Our target is the iron transporter FeoA from Paraclostridium: MSVNKLSIGSSGIVDYIFGENDFTRRLLALGCIEGTKITVKKIAPLGDPIIVNFRGFDIALRKKEAEYIKIK

Our starting design is a minibinder of 94 residues: MSLEEKLEAAKRFAQALAEALQREQGGINTEGIEVKIMEPGIFAFFISGFMFVFDFDARDVTVGAPPGLSIREIQRYEATADETTEAFFKELDQ

Structure prediction before any mutation:
């Protein structure tokens, strides 16, 4: 399932990043790879953006972008 | 452009971004910004605890914020990064 299916405060372990595009390459550079623990920190009222934390950084994801991050 | 030329461009971008952040918020150390090559054409650097991943070929930047900031605070840094990107490439294209 995708990381955007997690509730606020929940964590998952990244299974894989779906697709190859400019955004997914930047995610990989930030260290969002298989085995990375990712936590949903905040979700804006309209469901977008979604703030996730991995490797000590908060990243604001659009809902479309969160769908690339598949969790175990 | 060669990787070396893109790295020099990334260093100029990082400096421009730090100066833009200093103008908007103050309290930004604009000296000694180290730019690291993550992949050909993708560079990372830190300003005030924020990690920026600059993608030269995509003309885009991703912001990694320190924990604890509100969505609005993170978006403010993203907006400055986006504006800096637009200005940087407008100059580069001339």
């Amino acid at each position: 399932m995708s990381v955007n299916k997690l509730s606020i405060g929940s964590s998952g372990i990244v299974d894989y990043i779906f697709g190859e595009n400019d955004f997914t390459r930047r995610l990989l550079a930030l260290g969002c790879i298989e085995g990375t623990k990712i936590t949903v920190k905040k979700i804006a009222p309209l469901g977008d953006p979604i703030i996730v934390n991995f490797r000590g950084f908060d990243i604001a994801l659009r809902k479309k972008e969160a769908e690339y991050i598949k969790i175990k | 452009m060669s990787l070396e030329e893109k790295l020099e461009a990334a260093k100029r971008f990082a400096q421009a971004l730090a100066e833009a952040l200093q103008r908007e918020q103050g309290g930004i150390n604009t000296e000694g910004i180290e730019v690291k090559i993550m992949e050909p054409g993708i560079f990372a650097f830190f300003i005030s605890g924020f990690m920026f991943v600059f993608d030269f070929d995509a003309r885009d930047v991703t912001v990694g914020a320190p924990p604890g900031l509100s969505i609005r605070e993170i978006q403010r840094y993203e907006a400055t990064a986006d504006e800096t990107t637009e200005a940087f490439f407008k100059e580069l294209d001339q």

Let us begin with the site. On one side, the target's helices present Asp22, Arg25, Arg26, Ala29 and Leu30. Beside them, its strands offer Phe57, Asp58 and Ile59, and further along lies a patch around Lys42, Ala44 and Ile51. The binder lays its sheet against the helices and Phe57, joins its fourth strand to target Asp58 by a backbone hydrogen bond, and covers the far patch with its second helix. Every structure and binding effect here is inferred by computation, and none is observed in an experiment. We compare each candidate with the current lead, initially the starting design.

The first candidate, p.Met51Trp/p.Ala58Asn, is a poorer predicted binder. Met51, on the binder's third strand, rests against target Leu30 and Phe57, while Ala58, in a binder loop, touches target Asp22. Both replacements keep those partners, so the contacts alone do not explain the loss. The rigid indole may fit less comfortably than methionine, but the asparagine could also be responsible.

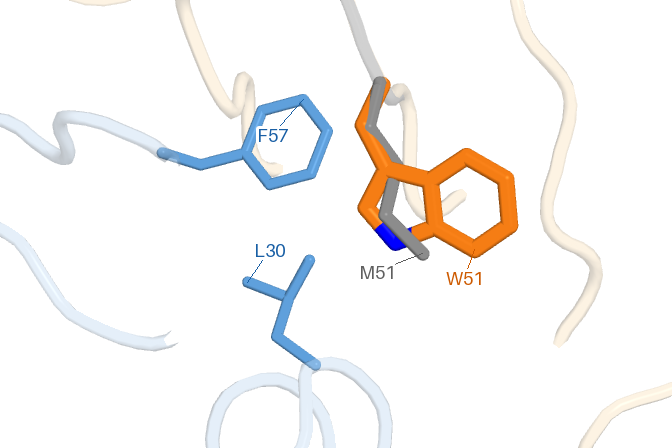
Here is p.Met51Trp beside target Leu30 and Phe57, with the old side chain gray, the new one orange and target residues blue. These views use one predicted model apiece and draw its polar contacts as dashes; a bond that most other predictions lack is treated as absent in the text.

With p.Met51Leu alone, computed binding is about unchanged, and the current lead stays. Leucine meets target Leu30 and Phe57 as methionine does, although binder Ile42 loses touch with target Arg25. A hydrophobic side chain of similar size seems able to do the same job.

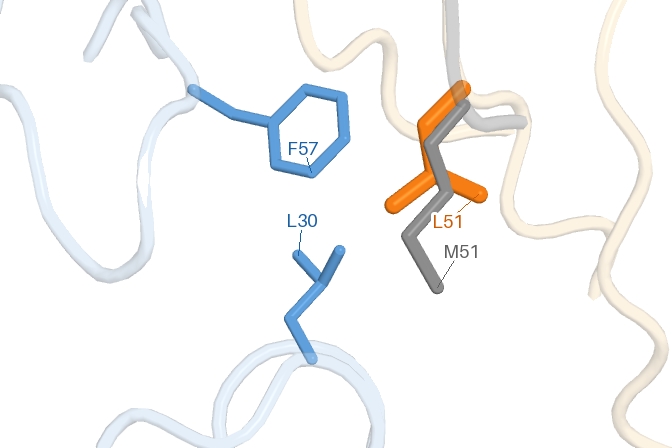
The edit p.Met51Leu is shown with target Leu30 and Phe57.

Next, p.Asp60Thr is predicted to be damaging. Asp60, on the binder's fourth strand, lies against target Arg26 and forms a salt bridge with it. Threonine offers only a hydrogen bond, and binder Asp55 also loses its bridge to that arginine. A neutral polar group is apparently an incomplete substitute for the negative charge.

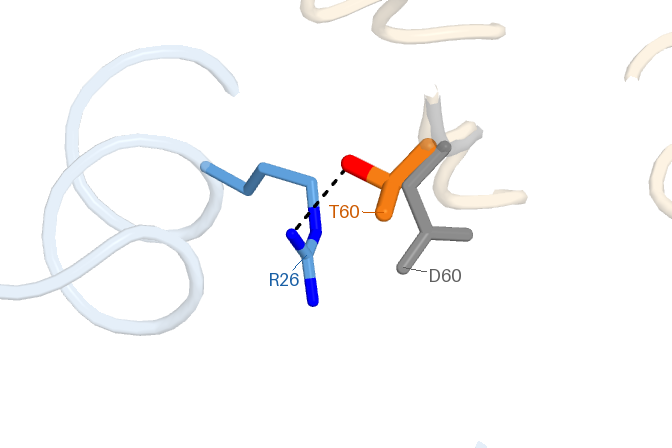
This view shows p.Asp60Thr and target Arg26.

With p.Asp60Gly/p.Ile71Glu, computed binding goes down sharply, and no reliable complex emerges. Glycine removes the carboxylate that pairs with target Arg26. Glutamate puts a charge on the binder's second helix, where Ile71 nestles against target Lys42, Ala44 and Ile51, a largely nonpolar surface. Either change could plausibly hurt.

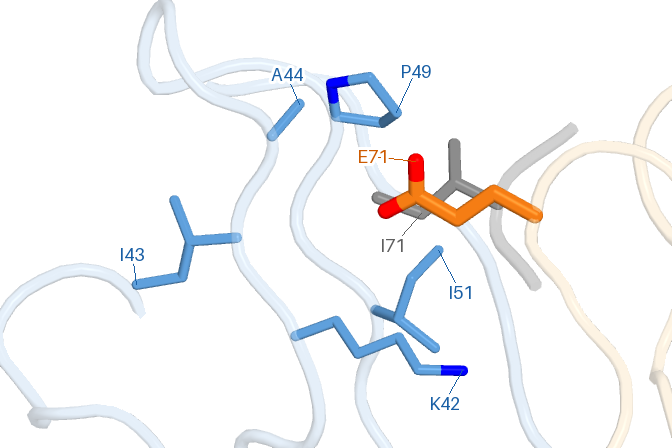
Laid onto the earlier design's pose, p.Ile71Glu appears near target Lys42, Ala44, Pro49 and Ile51.

The candidate p.Ile42Val/p.Ile71Met is a far poorer predicted binder. In the current lead, Ile42 on the binder's second strand leans on target Arg25, and Ile71 covers the far patch. Both edits keep hydrophobic character, so shape may matter, but the candidate's placement is too uncertain to tell us where.

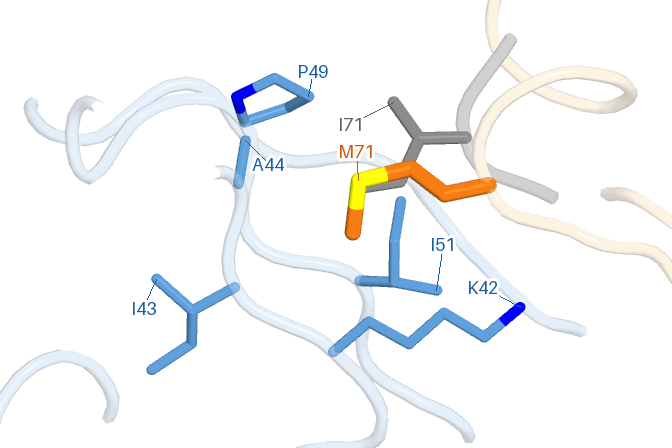
Here p.Ile71Met is drawn with target Lys42, Ala44, Pro49 and Ile51.

Now take p.Ala65Lys, which is predicted to be severely damaging. Binder Ala65 makes the backbone hydrogen bond with target Asp58, and with lysine there the binder finds no dependable position. Lysine has the same backbone groups, so I suspect that its long, charged side chain is hard to accommodate where the strands meet.

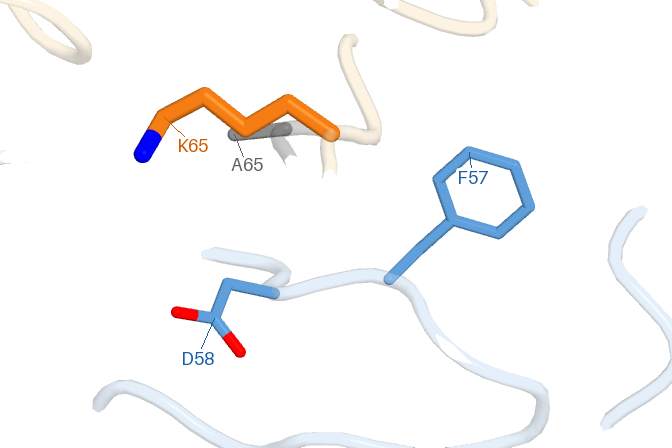
We see p.Ala65Lys on the earlier design's pose, with target Phe57 and Asp58.

For p.Ser70Asn/p.Glu78Gly, the modelled interface deteriorates greatly, leaving no trustworthy arrangement. Binder Ser70, in a loop, only grazes target Lys42, and binder Glu78 only grazes target Ala60, so the contacts explain little. Glycine might destabilize the second helix, where position 78 sits, or asparagine might alter the loop leading into it.

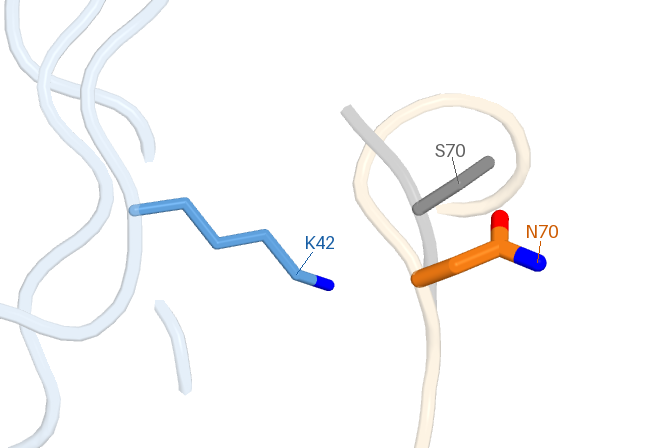
Target Lys42 accompanies p.Ser70Asn, laid onto the earlier design's pose.

In the same loop, p.Leu69Gln sends computed binding down steeply. Binder Leu69 makes a backbone hydrogen bond to target Lys42, which glutamine could in principle retain, yet this candidate cannot be placed with confidence. Perhaps the leucine side chain helps hold the loop in shape.

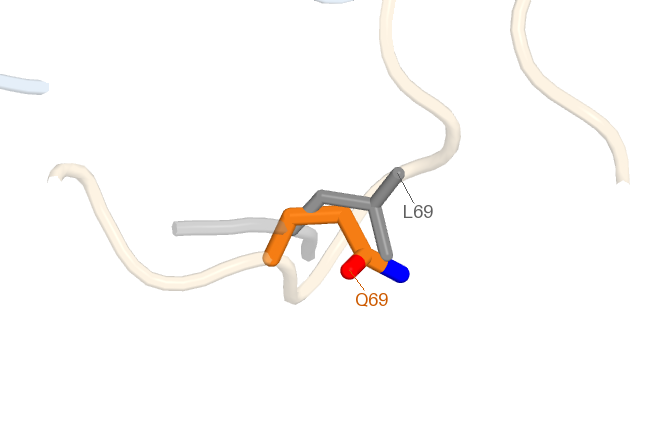
The edit p.Leu69Gln appears alone, with no target residue near enough to draw.

The candidate p.Val53Ala is predicted to bind far more tightly, and becomes the current lead. On the binder's third strand, alanine touches target Arg26 and Leu30, just as valine does. The differences lie around it. Binder Ile42 gains target Ala29 as binder Met38 loses it, binder Thr62 reaches target Ile59, and binder Asp55 no longer sits close to the like charge of target Asp22. The smaller side chain probably lets the sheet settle better against the target helix.

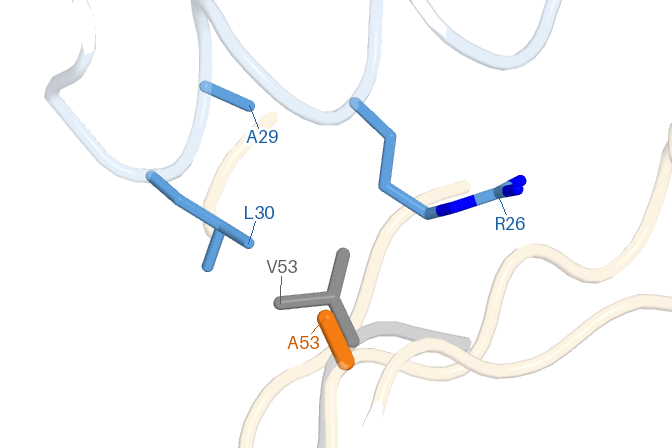
Here is p.Val53Ala with target Arg26, Ala29 and Leu30.

On that background, p.Phe46Glu/p.Ala58Gly is predicted to be highly damaging, and yields no convincing complex. Phe46, on the binder's second strand, normally meets target Phe57, and a carboxylate is a poor partner for that ring's hydrophobic surface. Glycine also removes the methyl group next to target Asp22 and may loosen its loop. We cannot separate the two effects.

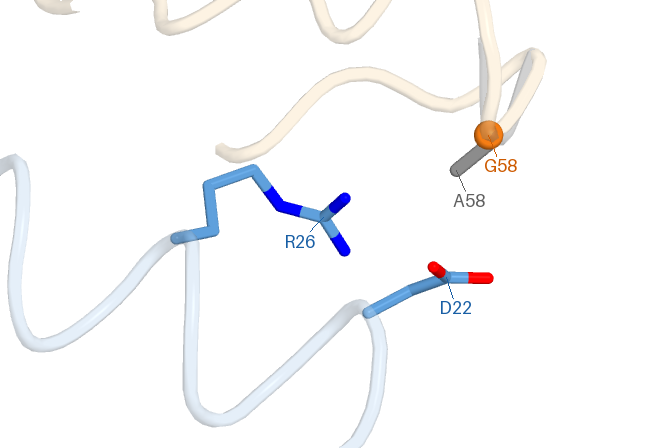
On the earlier design's pose, p.Ala58Gly is shown with target Asp22 and Arg26.

With p.Gly64Ala/p.Arg76Glu, computed binding goes up, and both edits join Ala53 in the current lead. Gly64, on the binder's fourth strand, hardly reaches target Phe57, Asp58 and Ile59, whereas alanine sits against target Leu30, Phe57 and Ile59. Binder position 76, in the second helix, has no lasting target contact before or after. Filling a small hydrophobic gap is the likelier explanation, though neither edit is tested alone. Meanwhile, target Ala29 passes from binder Ile42 back to Met38, and binder Asp55 again approaches target Asp22.

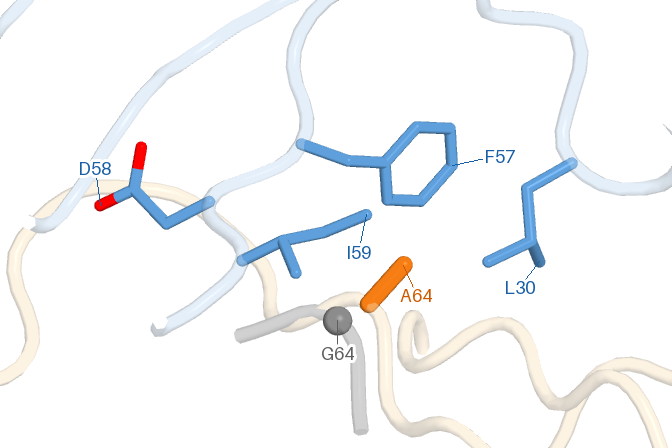
This view places p.Gly64Ala among target Leu30, Phe57, Asp58 and Ile59.

Next comes p.Ile42Glu/p.Met51Phe, predicted to bind far more weakly and in a different orientation. Binder position 42 leaves target Arg25 to form a salt bridge with target Lys42. Binder position 51 leaves target Leu30 and Phe57 for target Ala44, Pro49 and Ile51. Each new contact looks chemically sensible, which reminds us to judge the whole interface.

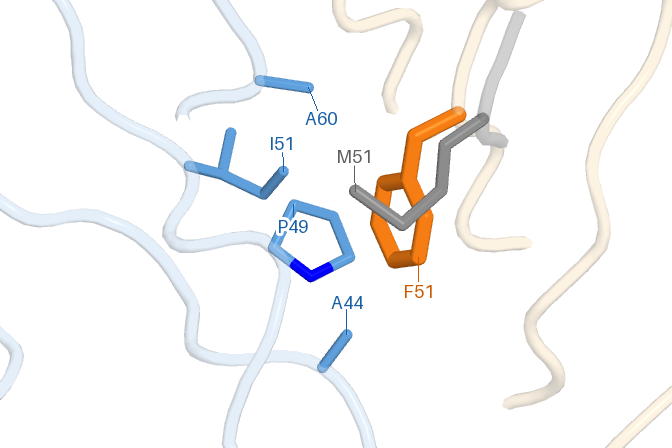
With the old binder laid onto the new pose, p.Met51Phe appears beside target Ala44, Pro49, Ile51 and Ala60.

The candidate p.Ile42Asp/p.Ser70Tyr is a much poorer predicted binder, with no well-defined placement. You might expect aspartate to suit target Arg25, but it gives up the nonpolar surface that isoleucine lays against that residue. Tyrosine also adds bulk to the binder loop near target Lys42, so the cause stays open.

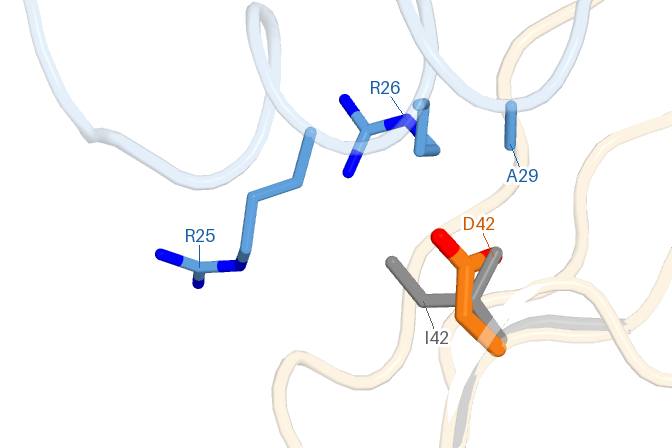
We see p.Ile42Asp on the earlier design's pose, with target Arg25, Arg26 and Ala29.

With p.Asp60Trp/p.Pro66His, the modelled interface deteriorates severely, and its geometry becomes uncertain. Tryptophan cannot replace the salt bridge to target Arg26, consistent with the other losses at binder position 60. Binder Pro66 only brushes target Gly56 and Asp58, although its rigidity may support the loop after the fourth strand.

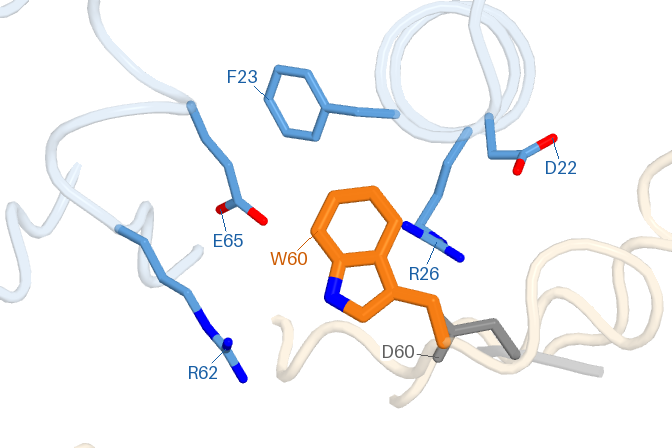
Around p.Asp60Trp are target Asp22, Phe23, Arg26, Arg62 and Glu65.

For p.Glu39Asn/p.Met51Val, computed binding goes down a long way. Glu39, on the binder's first strand, has a marginal contact with target Arg25, which asparagine does not sustain. Valine still touches target Leu30 and Phe57, but binder Phe46 loses Phe57. A short, branched residue may disturb this hydrophobic cluster, and the lost charge may contribute too.

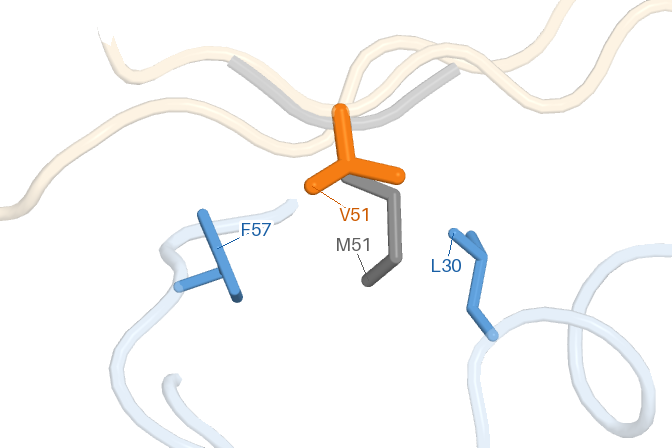
Here p.Met51Val is drawn with target Leu30 and Phe57.

The pair p.Ala44Arg/p.Val61Ile is predicted to be advantageous, and both edits enter the current lead. On the binder's second strand, Ala44 has no steady target partner, and arginine just brushes target Ala29. On its fourth strand, position 61 skims target Arg26 before and after. The clearest gain is elsewhere, as binder Glu39 forms a salt bridge with target Arg25. The benefit may therefore be indirect, and we cannot assign it to either edit.

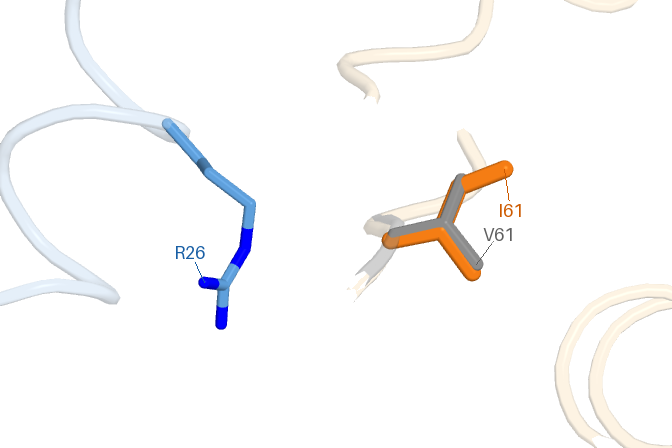
The edit p.Val61Ile is shown with target Arg26.

The candidate p.Ile42Tyr/p.Pro66Gln is predicted to bind much more weakly, and gives no credible docking. Tyrosine brings a large ring where binder Ile42 meets target Arg25, while glutamine removes proline's constraint near target Gly56 and Asp58. Crowding, a looser loop or both could account for this.

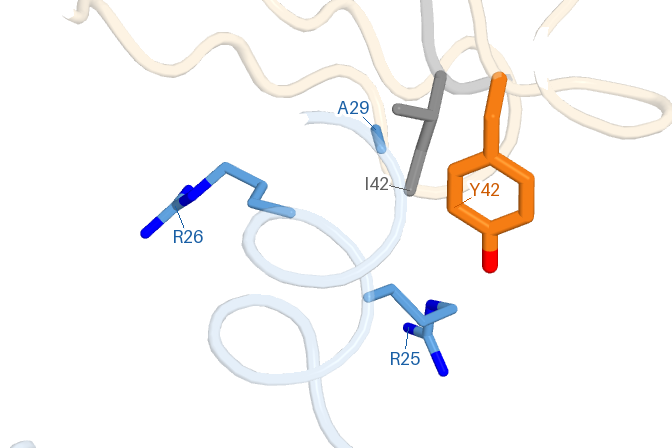
This view shows p.Ile42Tyr with target Arg25, Arg26 and Ala29.

The best design overall thus carries p.Ala44Arg/p.Val53Ala/p.Val61Ile/p.Gly64Ala/p.Arg76Glu. It is a far better predicted binder than the starting design, and its interface is modelled with confidence.

Its sequence is: MSLEEKLEAAKRFAQALAEALQREQGGINTEGIEVKIMEPGIFRFFISGFMFAFDFDARDITVAAPPGLSIREIQEYEATADETTEAFFKELDQ

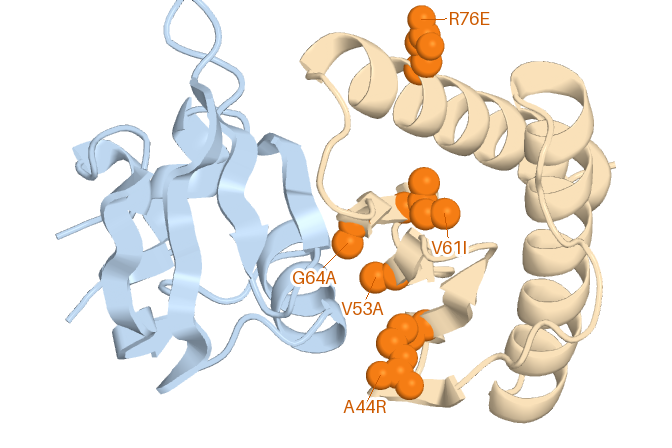
The whole final complex has the target in pale blue, the binder in pale orange and the side chains that differ from the start as orange spheres.

So what does FeoA want from a binder? The predictions favor small nonpolar side chains where the binder's sheet meets target Leu30. Alanine at binder position 53 has the clearest support, and alanine at 64 is a likely contributor. Beside them, they favor a hydrophobic cover for target Phe57, supplied by binder Phe46 and methionine or leucine at 51.

For the target's arginines, the predictions favor acidic partners: binder Asp55 and Asp60 for Arg26, and binder Glu39 for Arg25. The best model also keeps binder Thr62 hydrogen bonded to target Arg26, binder Ile42 against target Arg25, the backbone bonds from binder Ala65 and Leu69, and binder Ile71 and Ile74 over target Ile51.

Single edits in the binder argue against giving up the charge at 60, putting lysine at 65 or putting glutamine at 69. Paired edits suggest, less firmly, avoiding aromatic residues or valine at 51, charges in place of Phe46 or Ile71, and replacements for Ile42, Pro66 or Ser70.